Substitutions in a helical minibinder against a Gcp-like protein

A tryptophan, the only one in the chain, marks this site on a Gcp-like domain-containing protein from a Gammaproteobacteria bacterium. The surface around it is mostly helical and mixes hydrophobic side chains with serines. All structures and binding effects here are calculated, and experiments would be needed to confirm them.

Target sequence: MKIVSYDGSMQEKSSMSVLLENDIKTETIEHGKKTRPSWETFFKRLHLRHEDLSNIDLFLVCTGPGSSYTAVRSSVSFFKALCTGLDKPLAGISCDELRNYRQKNNGTDNANSIEMINLVKPSIEDYLDSAPSSVNPIHDEEHSFREMNV

Starting binder, 91 residues: VASAKELFFELADLLFEILEVLENVEDPEDVEQLRREARTLARYFIRLLFRSEEDEDDEEEEERLRRELRRLKRRARELLREVRREERRRR

Co-folded model of the target and the binder:
């Protein structure tokens, strides 16, 4: 089972992980608010070419809410386009789901992209039907007005 | 002048809206041709995404990439208008 996960929910930190059978490889990049690395940078660092992405069984994207709605929306939009073009399932994992998972599993300091994979692995079959069109960023109406300036 | 990175983000947003509207249509067979067009645009989006990596510092190649992205963006906008017209007719 091959899984790619991406978390762009934080303004100054992004992470991407790939599960290849039983090994999780992760790249975490700390950046400025205006210097978020491209997804291609992550693909290069993880050695994921187009052919490798075509062999991924499931993609995961964090749907927030995080510290930037704009960053979450951008990552969701990118992965919807990617998975639609590759004809691959995409599932969204919320920040609340990640918090609950960490709490129940004696929280680690792992990147969110690692924990997204760990969260879905025990029940992977529940996610393999997920259509990219069904994944949307989570709206936080109270936060969206106050966070739009970041 | 929008960078290639900015154009990829804008194009992904357009594809997001197209797919969202198509998901909300009650009879999926009535919009199957539009769904096929959206998938075609998404495949072209991927091809452009991977074409550019080794030529990133070449200004001439960057300009060619931007031109192709702008063309794809126009096609996506046209499709979005068509999809929204179809959504309105079925409401």

The binder meets the target with its first two helices. Each round makes one substitution in the template, the best design so far, and is judged against it.

Round 1 makes L49A in the binder's second helix, where the leucine rests against target E40 and F78. Computed binding goes down, and the variant has no dependable pose. Alanine is probably too short to cover the F78 ring as leucine does.

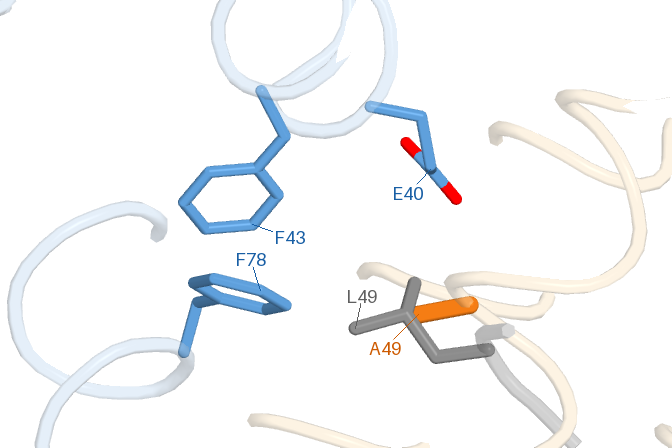
L49A beside target E40, F43 and F78, with the old side chain in gray, the new one in orange and target residues in blue. These views use one predicted model apiece and draw its polar contacts as dashes; some don't hold up in repeat predictions, and the text doesn't count them.

Round 2 tries I46F, one turn earlier, where the isoleucine fits among target H50, L82, G85 and L86. The predicted loss is large. The binder again cannot be placed with confidence, and the likely cause is a rigid ring too big for this hydrophobic hollow.

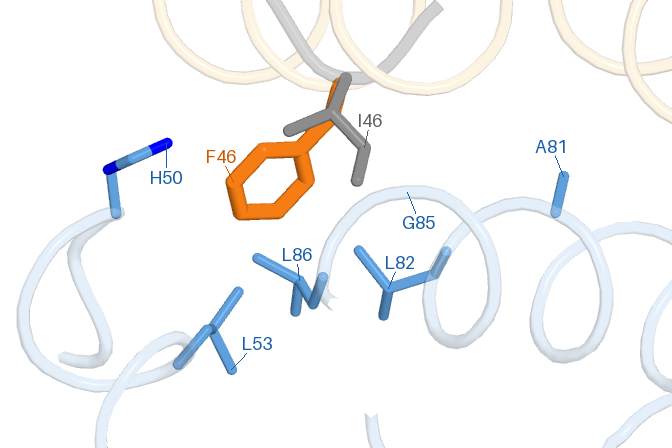
I46F among target H50, L53, A81, L82, G85 and L86.

In round 3, E23D shortens a first-helix glutamate that touches target S133 and hydrogen-bonds to it. The substitution is predicted to be harmless. Aspartate keeps the contact without the hydrogen bond, so that bond seems to count for little.

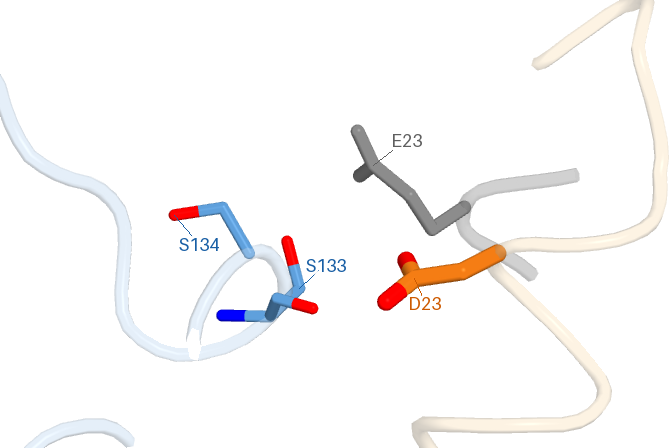
E23D near target S133 and S134.

Round 4 brings E56K to a binder loop, where the glutamate only grazes target K44. Predicted affinity rises, and K56 enters the template. The lysine has no persistent partner, but contacts shift elsewhere: binder F8 reaches target F78, L19 trades target T84 for K80 and S133, and R43 and I46 lose target G85 and H50, respectively. These shifts do not clearly explain the gain.

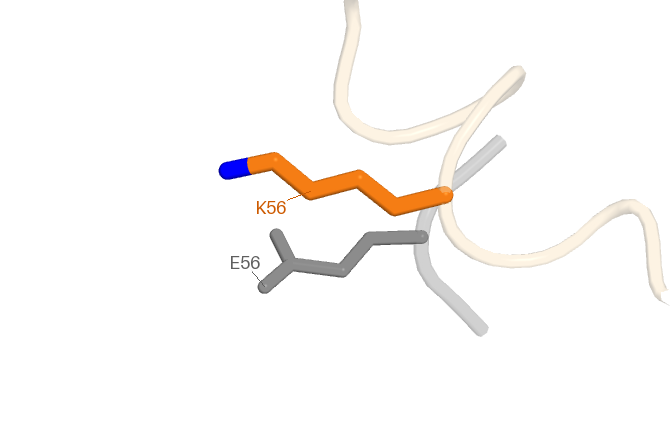
E56K, with the old binder laid onto the new pose and no target residue close enough to draw.

Round 5 makes I46V, trimming an isoleucine that now lies against target L82, G85 and L86. Computed binding goes up, and the valine is kept. It holds all three contacts and adds target H50, while binder R43 returns to G85 and S52 hydrogen-bonds to target E40. The contacts just gained by F8 and L19 lapse. One carbon fewer may let the second helix settle more snugly.

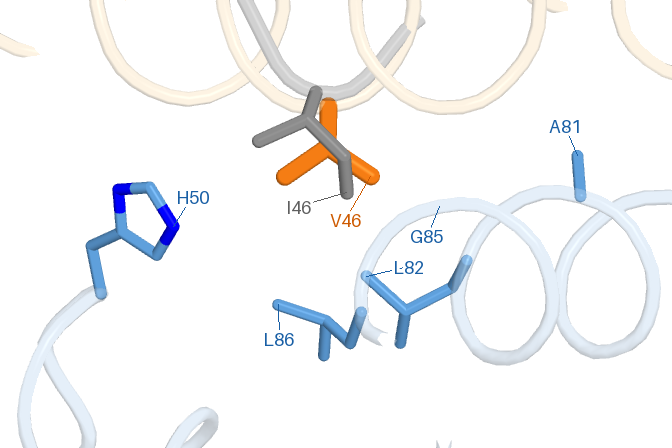
I46V with target H50, A81, L82, G85 and L86.

Round 6 tests E61A in the third helix, where the glutamate has no lasting contact with the target. Predicted affinity holds level. Alanine makes no contact either, as suits a position outside the interface.

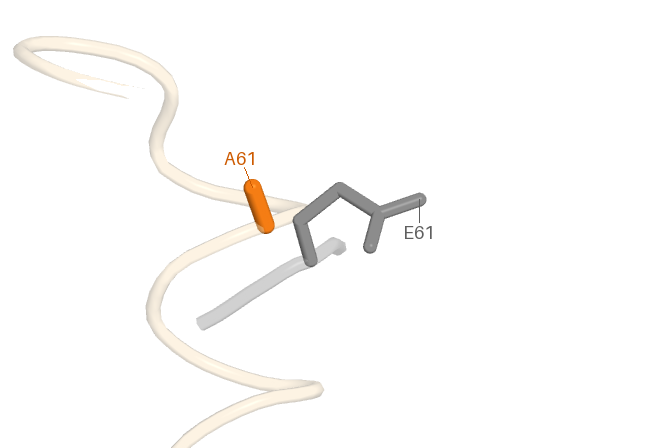
E61A, with no target residue near enough to be shown.

In round 7, E20Q takes the charge off a first-helix residue that brushes target N136. The effect on computed binding is neutral, so E20 stays. Glutamine does hydrogen-bond to N136, but such a bond may simply replace one made with water.

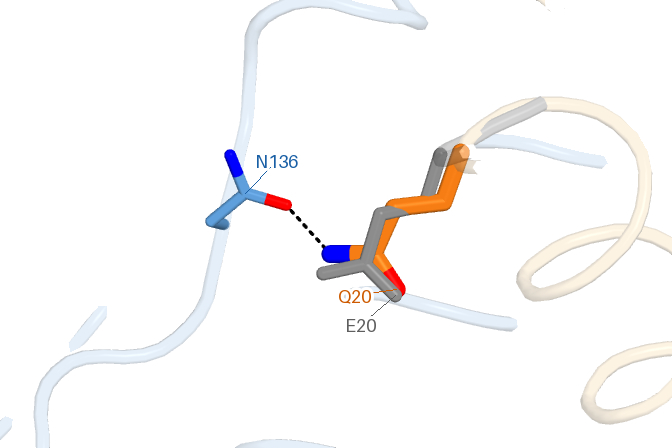
E20Q next to target N136.

Round 8 makes F9Q in the first helix, where the phenylalanine leans on the target's tryptophan, W39. The result is a predicted gain, and Q9 joins the template. Glutamine still lies against W39, and also touches target S74 and hydrogen-bonds to its backbone, although binder V46 loses target H50. The amide probably suits this partly polar spot because it offers a bond that a phenyl ring cannot.

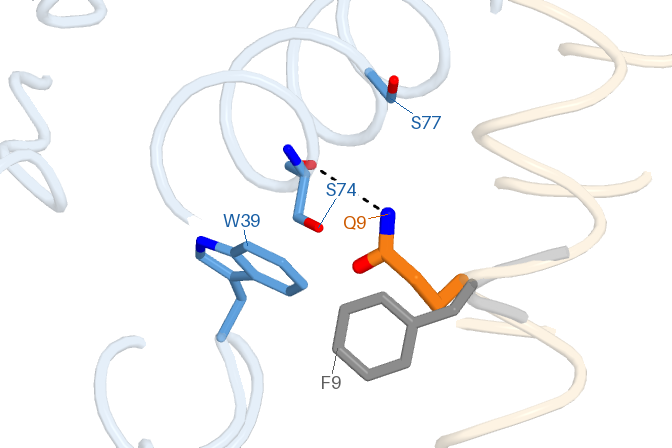
F9Q with target W39, S74 and S77.

Round 9 tries L15F, enlarging a first-helix leucine that now scarcely reaches target A81. Computed binding hardly moves, and the template is unchanged. The ring sits against A81, and binder L19 and V46 regain target K80 and H50, but K56 comes near the like charge of target K44. There appears to be room here, with little reward for filling it.

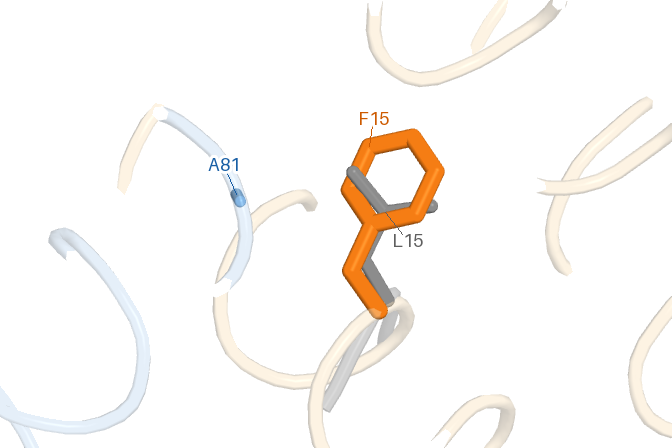
L15F beside target A81.

Round 10 introduces A42L in the second helix, where the alanine faces target T84. Predicted affinity falls sharply, and no reliable pose emerges. The helices probably approach too closely here to admit a leucine.

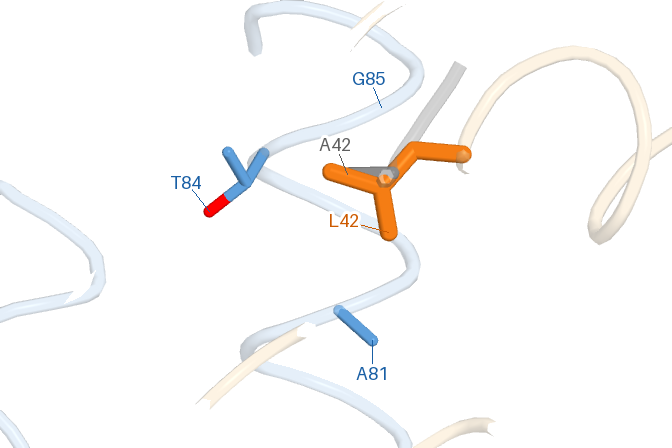
A42L opposite target A81, T84 and G85.

In round 11, E23K reverses the charge of the glutamate resting on target S133. This is predicted to be very harmful. Lysine hydrogen-bonds to target N136 instead, while at the far end of the helix binder K5 loses target S38, and Q9 loses both W39 and its bond to S74. Since aspartate is tolerated, the positive charge or longer reach may be displacing the helix.

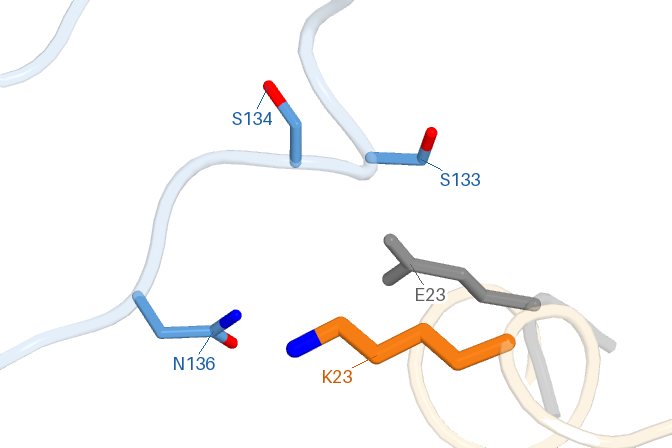
E23K near target S133, S134 and N136.

Round 12 makes V46L, replacing the valine that contacts target L82, G85 and L86. Computed binding drops steeply. Leucine touches the same three residues, yet K5 and Q9 lose the same contacts as in the previous round. With valine ahead of isoleucine, and leucine and phenylalanine both poor, the hollow seems to want a compact side chain branched at the beta carbon.

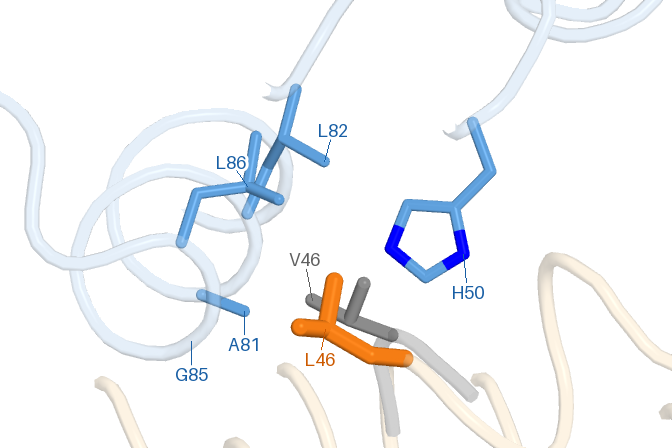
V46L among target H50, A81, L82, G85 and L86.

Round 13 tests K5T near the binder's N-terminus, where the lysine touches target S38 and hydrogen-bonds to the backbone of R36. A large predicted loss follows. Threonine finds no stable partner, Q9 loses W39 and its S74 bond, and binder F16 leaves target V76. Lysine's long reach may tether this end of the helix.

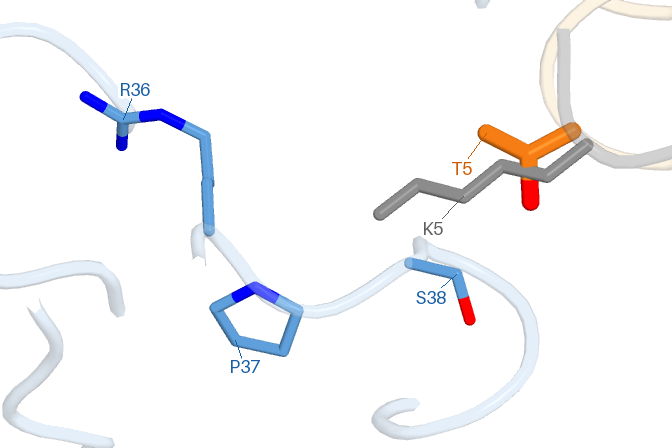
K5T beside target R36, P37 and S38.

Round 14 makes F45V in the second helix, where the ring lies across target F78 and A81. Predicted affinity falls a long way. Valine holds neither contact, and binder K5, Q9 and F16 come away from target S38, W39 and V76, respectively. Removing the ring probably leaves a gap in the middle of the interface.

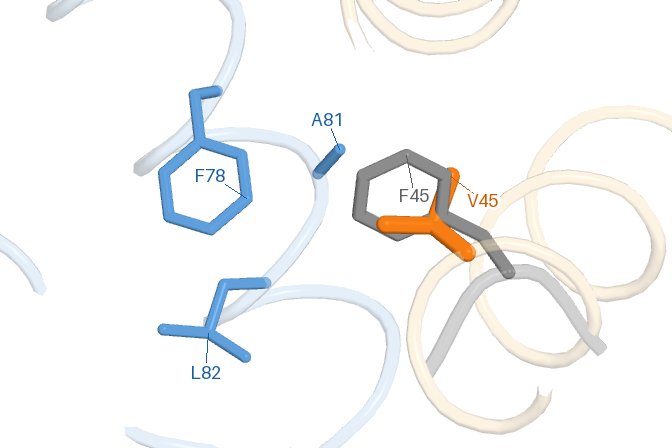
F45V facing target F78, A81 and L82.

In round 15, K5H replaces the lysine that engages target R36 and S38. It is predicted to do considerable harm. Histidine makes no sustained contact, and Q9 loses both W39 and S74. Like threonine, it is shorter than lysine and mostly uncharged, so reach, charge or both could matter.

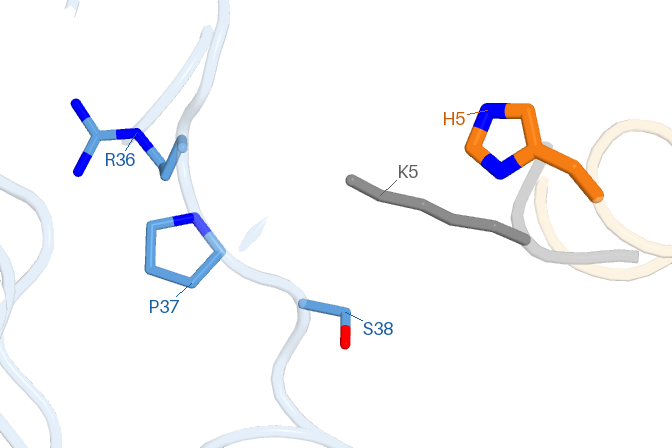
K5H beside target R36, P37 and S38.

Round 16 tries F50W, enlarging a second-helix ring that sits against target H50 and L53. Computed binding stays about where it was, and F50 remains. Tryptophan keeps both partners, while binder L49 loses target E40 and K56 nears target K44. This edge of the site seems open enough for either ring.

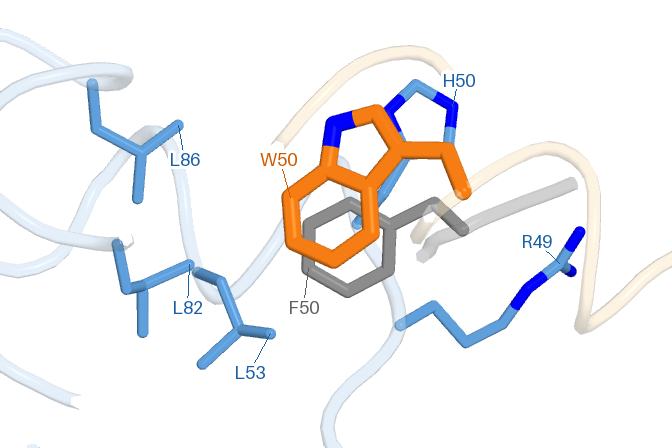
Binder F50W with target R49, H50, L53, L82 and L86.

Round 17 makes F16A in the first helix, where the phenylalanine touches target V76, S77, K80 and P137. The substitution is predicted to be helpful and is carried forward. Alanine keeps only S77 and K80, but binder L19 picks up target K80 and S133, and V46 regains target H50, while L49 loses target E40. Despite its many contacts, the ring may have been propping the helix away from the surface.

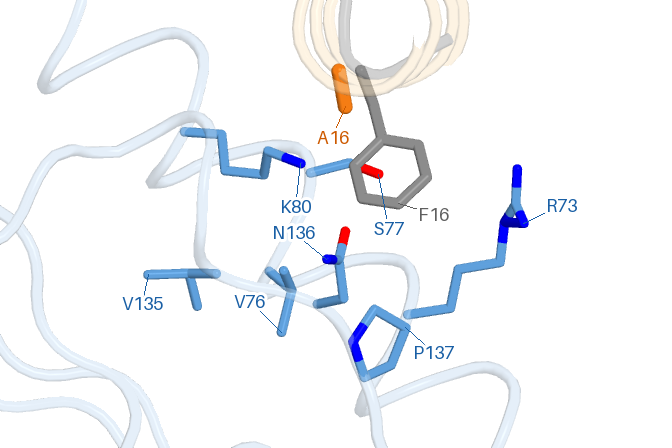
F16A with target R73, V76, S77, K80, V135, N136 and P137.

The best design overall carries F9Q, F16A, I46V and E56K. Its predicted affinity is far above that of the start, and its interface is modelled with confidence.

Final binder: VASAKELFQELADLLAEILEVLENVEDPEDVEQLRREARTLARYFVRLLFRSEEDKDDEEEEERLRRELRRLKRRARELLREVRREERRRR

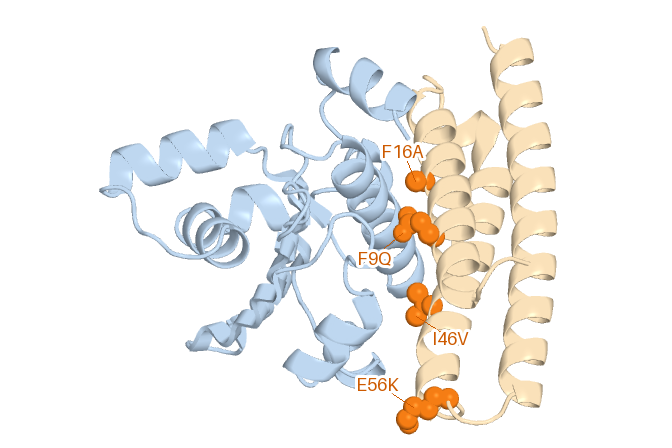
The final complex, with the target in pale blue, the binder in pale orange and the side chains that differ from the start as orange spheres.

The predictions favor a binder whose second helix covers the target's hydrophobic patch with closely matched shapes. That means phenylalanine at binder position 45 and leucine at 49 over target F78, valine at 46 among target H50, L82, G85 and L86, alanine at 42 against target T84, and an aromatic ring at 50. They disfavor shrinking 45 or 49, enlarging 42, or putting leucine or phenylalanine at 46.

On the first helix they favor glutamine at 9 to bond with the backbone of target S74, alanine over phenylalanine at 16 against target S77 and K80, and an acidic residue rather than lysine at 23 near target S133. Lysine at 5 is preferred to threonine or histidine, although it is not among the final model's steady contacts, and lysine at 56 is favored for reasons that remain unclear. Positions 15, 20 and 61 tolerate the changes tried. Across the site, the predictions reward a close fit more than added bulk or extra contacts.